The target is a MarR family transcriptional regulator from Staphylococcus, or possibly one domain of it. Its site is mostly helical, combining residues from the N-terminal half of the chain with a largely hydrophobic stretch near the C-terminus.

The target sequence is: MERALNVFKSSEVHCVEVIKEYQNPNVQYLANKLFMTRGAISKLTKRLQQKSLIESFKSKDNKKAIYFKLTAQGESVYQIHSELHESFQNRDQSVFDSMTEDEFNNMMTFINRYHQHLD

The starting design, an 87-residue minibinder, is: MDALEQILRQASQAPDPDEFVRIMENFLDNNPGFSIADYKAQIEAALNFMEQYGARRGRKDRPLRRALAPVILLIFKLFRLARAASQ

The predicted pose of the binder on its target:
């Protein structure tokens, strides 16, 4: 399962997430949300269409705008990625949940010292 | 205004730590060549977000340190990237 997701680039997975979570956005919304140019979004969405993860469509109300929705396979990729992400977050969260307040404060002191050390 | 400054301003307005991290990671995925100074600016923004989120949160349906964990993990990633850029 983890290896199957390694064939997808991080930007591809994030685009699938945005399409799912923001309910079938257009190109401009994707460009804004993913911090990419419209040209880069065009290339990215074409790759995702070729992988059968998304489809494009035009709405009745705005036939000039292109919108995207997940296919069944795209929905499966979204679900698998979400489950893996939750599993990894839960593991890391248990470390933070077990910390005492003193341990957390000492970690923050280290973080600030390391940040100041970077040059 | 350059792209990093625009992204840091947008991330600083995130409603919660998960959205802050999502904005920052999307930007990192699409921009592989930051300088050490640029990584330091991103770490500073993360530290400032943690401070401001803690102050404005108000209600606590779970511990603050649990809520901030994603930002802390992002900072460790940024440390690693900054170290790699210095070599």
């Amino acid at each position: 399962m983890e290896r199957a997701l390694n064939v997808f680039k991080s930007s591809e997975v994030h685009c699938v997430e945005v399409i799912k979570e923001y309910q079938n956005p257009n190109v401009q919304y994707l460009a804004n949300k993913l911090f990419m140019t419209r040209g880069a979004i065009s290339k990215l969405t074409k790759r995702l269409q070729q992988k059968s993860l998304i489809e494009s469509f035009k709405s009745k109300d705005n036939k000039k705008a292109i919108y995207f929705k997940l296919t069944a396979q795209g929905e499966s990729v979204y679900q698998i990625h979400s489950e893996l992400h939750e599993s990894f977050q839960n593991r890391d969260q248990s470390v933070f949940d077990s910390m005492t307040e003193d341990e957390f404060n000492n970690m923050m002191t280290f973080i600030n010292r390391y940040h100041q050390h970077l040059d | 205004m350059d792209a990093l400054e625009q992204i840091l301003r947008q991330a600083s307005q995130a409603p919660d730590p998960d959205e802050f991290v999502r904005i920052m990671e999307n930007f990192l995925d699409n921009n592989p060549g930051f300088s050490i100074a640029d990584y330091k600016a991103q770490i500073e923004a993360a530290l400032n977000f943690m401070e401001q989120y803690g102050a404005r949160r108000g209600r606590k349906d779970r511990p603050l340190r649990r809520a901030l964990a994603p930002v802390i993990l992002l900072i460790f990633k940024l440390f690693r990237l900054a170290r790699a850029a210095s070599q």

Initially, binder helices 1 and 2 meet the target around Phe35, with helix 2 also reaching Ser10 and His14. Helix 3 lies against target His115, and helix 4 runs across target Phe96, Phe104 and Ile111. All structures and binding effects described here come from computation rather than measurement. Each variant mutates the running best, which is at first the starting design.

After I7S and E19D, the binder is predicted to bind much as before, and neither mutation is kept. Ser7 in helix 1 gives up the isoleucine's packing against target Phe35, while position 19 in helix 2 loses only glancing contacts. The Ile7 contact therefore appears dispensable.

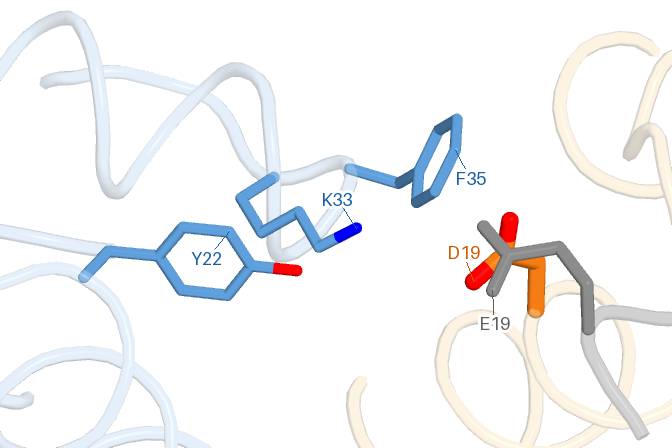
E19D near target Tyr22, Lys33 and Phe35, with the old side chain in gray, the new one in orange and target residues in blue. These views use one predicted model apiece and draw its polar contacts as dashes; some don't hold up in repeat predictions, and the text doesn't count them.

The next mutation is R22M, and its predicted effect is a tighter hold. Arg22 in helix 2 only grazes target Glu21, Tyr22 and Lys33, whereas methionine settles against His14, Leu34 and Phe35. Binder Glu19 and Glu25 also gain contacts. A flexible, uncharged side chain plausibly suits this largely nonpolar patch, and the variant becomes the running best.

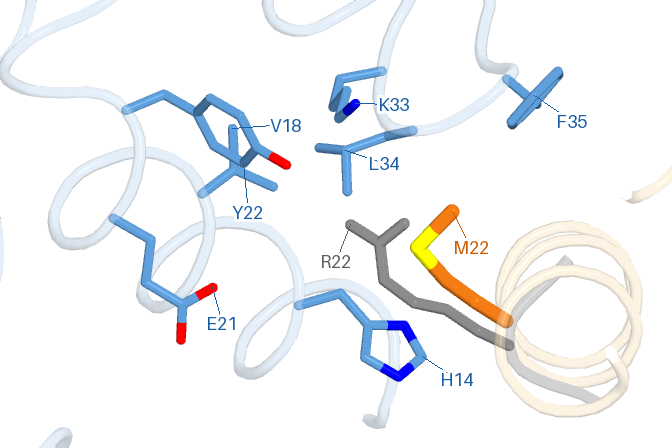
R22M among target residues including His14, Leu34 and Phe35.

K40N with E44Q leaves predicted binding essentially unchanged and is not retained. Both helix 3 positions still touch target His115, and Asn40 preserves the lysine's hydrogen bonds, which may explain why reduced packing against target Leu118 is tolerated.

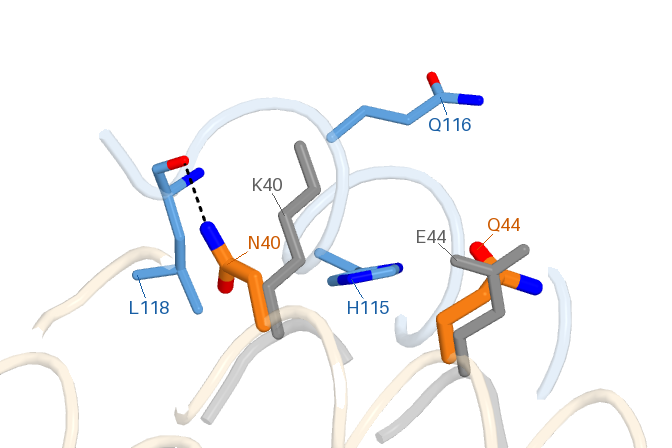
K40N and E44Q beside target His115, Gln116 and Leu118.

After K40R, I43Y and L47F, the binder is expected to bind far more loosely, so the set is discarded. Arg40 shifts to target Asp119, Tyr43 adds Leu118, and Phe47 leaves His115 for Ile111 and Asn112. Binder Met22 and Glu25 also lose contacts, suggesting that extra bulk on helix 3 disturbs the fit elsewhere.

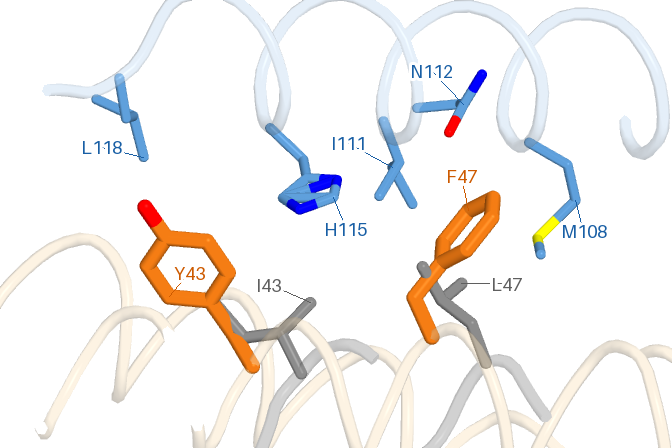
L47F and I43Y with target Ile111, Asn112, His115 and Leu118.

With E44Q alone, the modelled hold is neither tighter nor looser, and the running best stands. Glutamine rests against target His115 as glutamate does, so the charge seems unimportant here, although binder Glu25 loses its hydrogen bond to target His14.

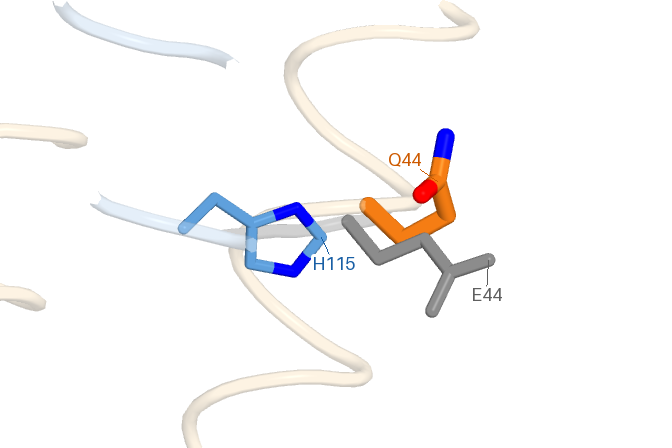
E44Q beside target His115.

L28Q with A69L greatly weakens predicted binding and is dropped. Leu28 in helix 2 has no persistent target contact, while Ala69 in helix 4 sits against target Phe96. The variant cannot be placed reliably on the target, so its contacts offer no explanation.

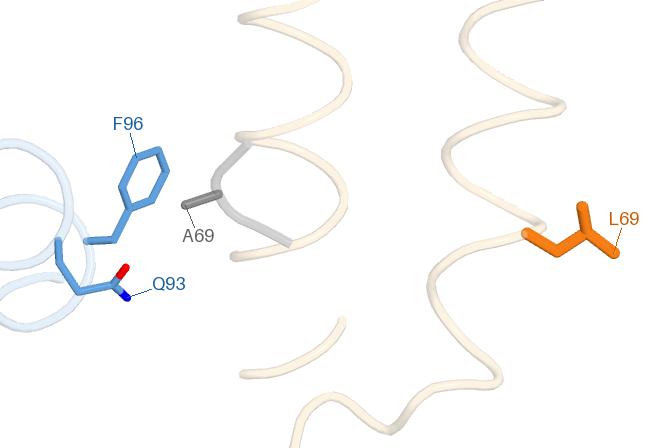
A69L near target Gln93 and Phe96, with the variant superposed on the earlier design's pose.

After M22E, K40F and I72L, binding is predicted to be much looser, and none is kept. The mutations put a charge at the nonpolar Met22 contact, remove the Lys40 amine, and reshape a helix 4 residue that touches target Phe96, Phe104 and Met107. Any could contribute, but no dependable binding arrangement emerges to distinguish them.

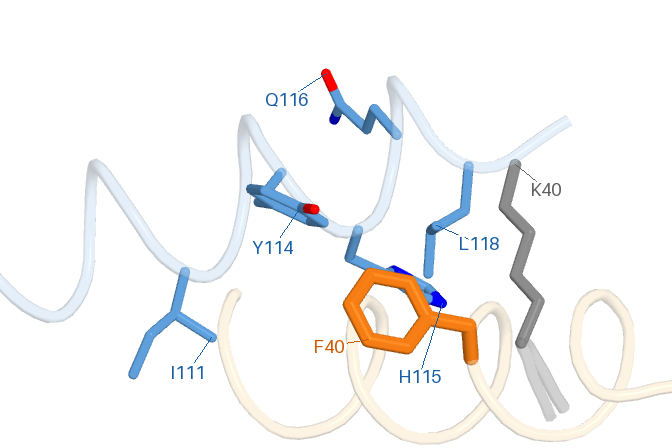
K40F near target Tyr114, His115 and Leu118, with the variant superposed on the earlier design's pose.

For N30E with L81E, the computed effect is a tighter hold, and both are carried forward. Asn30 in helix 2 merely brushes target Met36; glutamate packs against it, hydrogen-bonds to Ser11 and forms a salt bridge with Arg47. Position 81 in helix 4 stays off the interface, making Glu30 the likelier cause, though it is not tested alone.

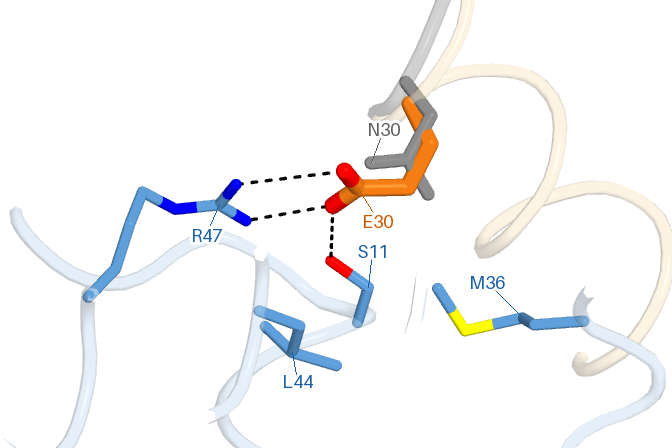
N30E with target Ser11, Met36, Leu44 and Arg47.

I43V leaves modelled binding about the same and is not adopted. Valine maintains this helix 3 contact with target His115, so the extra carbon of isoleucine appears unnecessary.

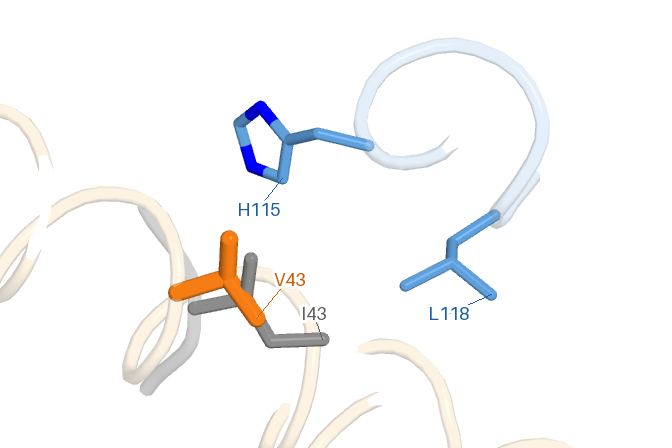
I43V beside target His115 and Leu118.

After D29E, the binder is predicted to bind far more loosely, and Asp29 stays in helix 2. Glutamate keeps the hydrogen bonds to target Ser10 and Ser11, but its backbone no longer bonds to Lys9. Since the charge is conserved, length seems to matter: one more methylene may push the two chains out of register.

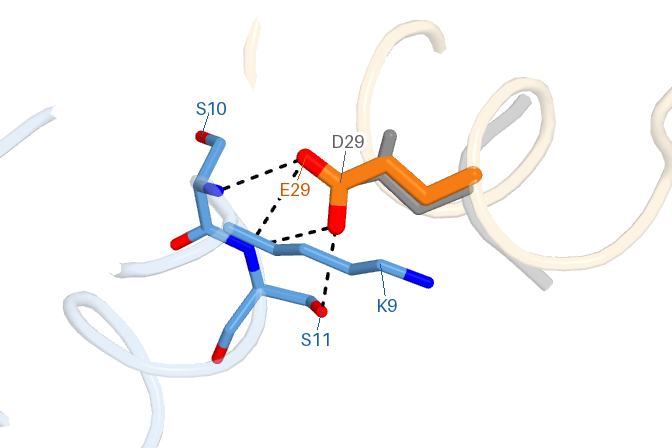
D29E beside target Lys9, Ser10 and Ser11.

Pairing K40T with A69W makes the predicted hold neither tighter nor looser, and the pair is set aside. Thr40 retains only the backbone hydrogen bond to target His115, losing the lysine's packing and its salt bridge with Asp119. Trp69 touches target Met107 as well as Phe96, which binder Ile72 releases. Gains and losses may cancel.

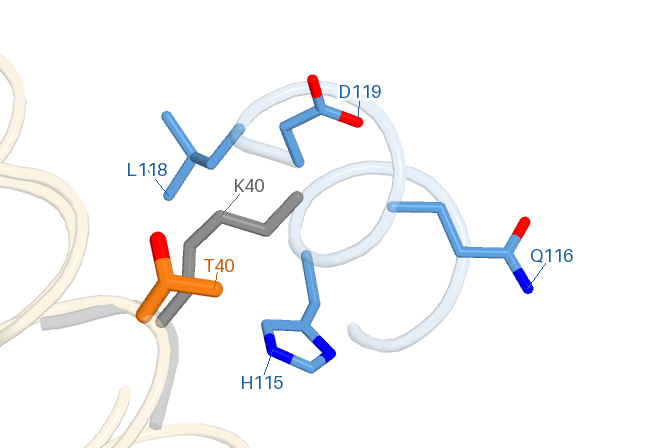
K40T with target His115, Gln116, Leu118 and Asp119.

I36T, E44N and L73M together leave computed binding about level and are not kept. Thr36 in helix 3 nearly loses target Leu118, Asn44 stays against His115, and Met73 in helix 4 moves from target Asp92 to Phe96. These positions appear to allow some variation.

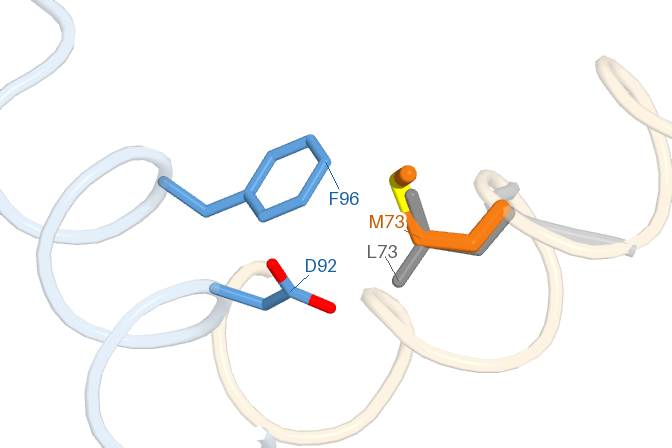
L73M near target Asp92 and Phe96.

After E44Q, R62K and K77R, the binder is predicted to bind more tightly, and all three enter the running best. Gln44 still meets target His115. In helix 4, Lys62 loses the arginine's hydrogen bond to the backbone of target Asp97, and Arg77 lacks even the lysine's faint contact with Ser10. These contacts do not explain the gain, and E44Q alone is neutral in an earlier design.

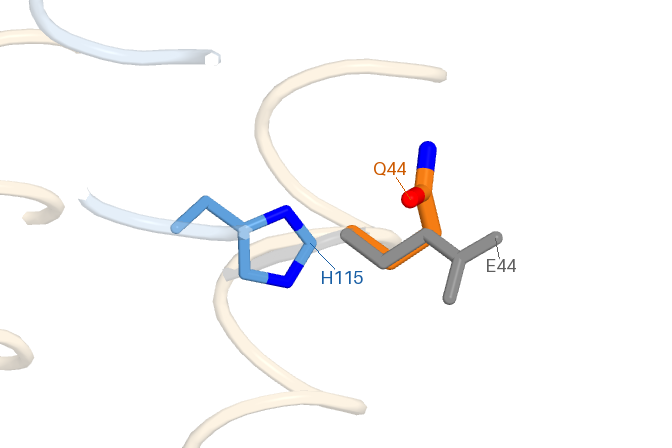
E44Q next to target His115.

With K60R and R66L, the expected hold is much the same, so neither is retained. Loop position 60 remains out of contact. Leu66 in helix 4 exchanges hydrogen bonds to target Gln93 and a salt bridge with Asp97 for packing against both and Phe96. New hydrogen bonds from binder Arg65 to the target backbone may help compensate.

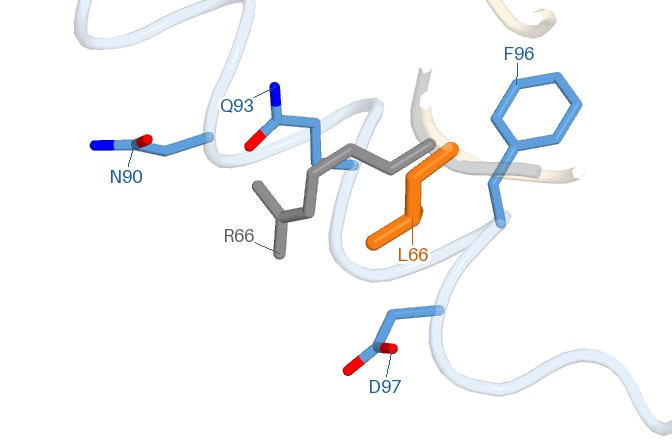
R66L with target Asn90, Gln93, Phe96 and Asp97.

D29Y, I43F and R66T sharply weaken predicted binding and are discarded. Tyr29 reaches target Arg47 but forfeits the hydrogen bonds to Lys9, Ser10 and Ser11. Phe43 adds contact with target Leu118, and Thr66 replaces the Asp97 salt bridge with a hydrogen bond. The result fits a need for a short residue at position 29, without isolating it.

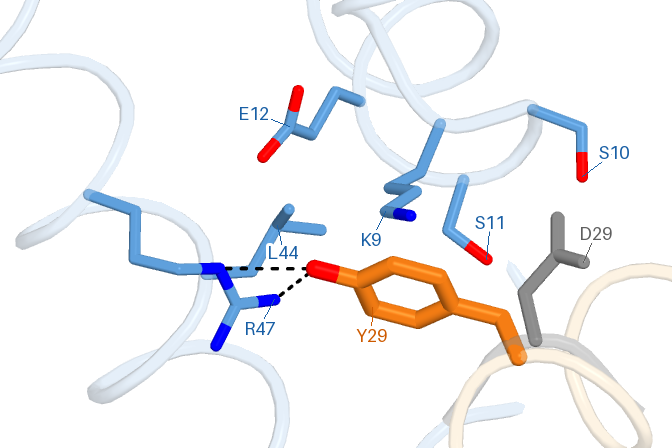
D29Y among target residues including Lys9, Ser10, Ser11 and Arg47.

After E19W, the binder is expected to bind more loosely, and Glu19 is retained. Both side chains lie against target Phe35, so the contacts leave the loss unexplained.

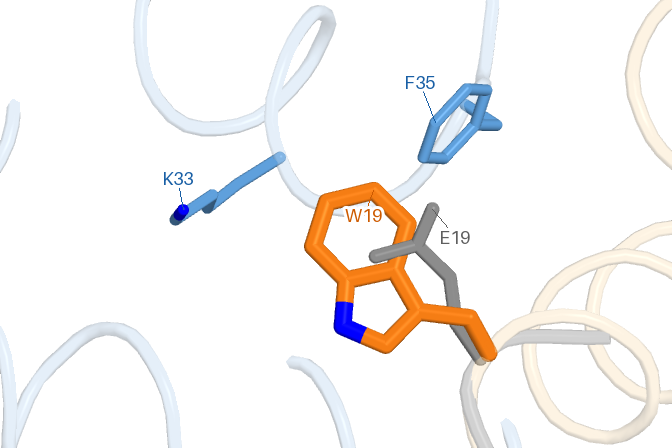
E19W beside target Lys33 and Phe35.

For I23Q, R65H and F76E, the modelled effect is a much looser hold, and the set is dropped. Gln23 in helix 2 still touches target Phe35, and His65 moves its hydrogen bond from the backbone of target Met99 to that of Phe96. Glu76 in helix 4 abandons target Ile111, a plausible cost of replacing an aromatic ring with a charge beside a hydrophobic surface.

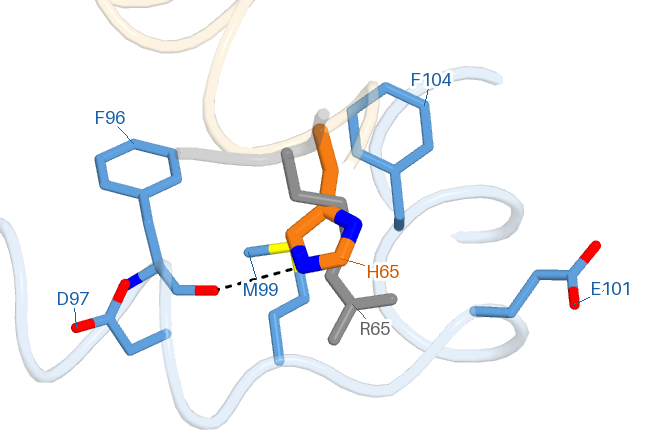
R65H with target Phe96, Met99 and Phe104.

E19A, E25I and I75V greatly weaken computed binding and are not adopted. Ala19 loses target Phe35, Ile25 in helix 2 cannot supply the glutamate's hydrogen bond to His14, and Val75 in helix 4 scarcely reaches Ile111. The decline may reflect these losses combined.

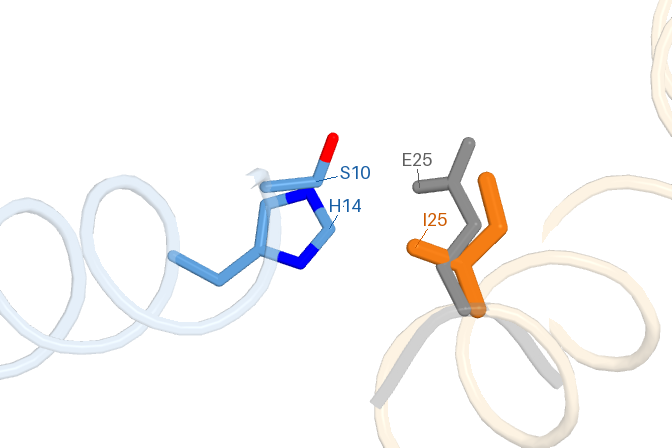
E25I beside target Ser10 and His14.

The best design overall carries R22M, N30E, E44Q, R62K, K77R and L81E. Its interface is modelled with confidence, and it is predicted to bind far better than the starting design.

Its sequence is: MDALEQILRQASQAPDPDEFVMIMENFLDENPGFSIADYKAQIQAALNFMEQYGARRGRKDKPLRRALAPVILLIFRLFREARAASQ

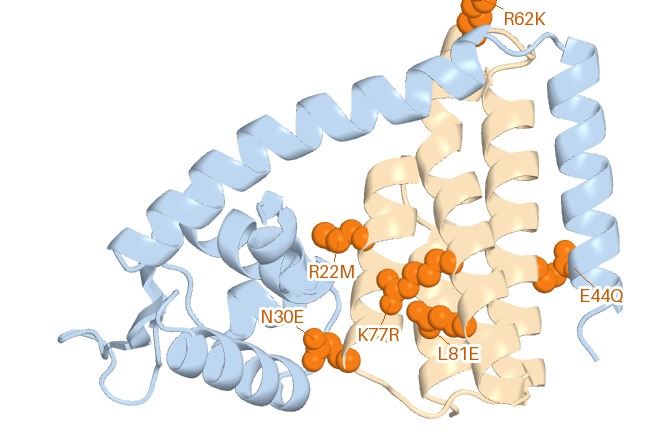
The whole final complex, with the target in pale blue, the binder in pale orange and side chains that differ from the start as orange spheres.

The predictions favor a binder that engages both parts of the site. On helix 2, this means a flexible nonpolar residue at position 22 against target His14, Leu34 and Phe35, and a short aspartate at 29 beside target Lys9 to Ser11. Glutamates at 25 and 30, facing target His14 and Arg47 respectively, are supported by combined mutations only. On helix 4, the preferred design keeps hydrophobic Ile72, Ile75, Phe76 and Phe79 along the target surface from Phe96 to Leu118.

Helix 3 covers target His115 and tolerates smaller side chains at binder positions 40, 43 and 44. The predictions disfavor longer residues at binder position 29 and tryptophan at 19. Less certainly, they also argue against aromatic bulk at 43 and 47 and negative charge at the nonpolar contacts made by positions 22 and 76.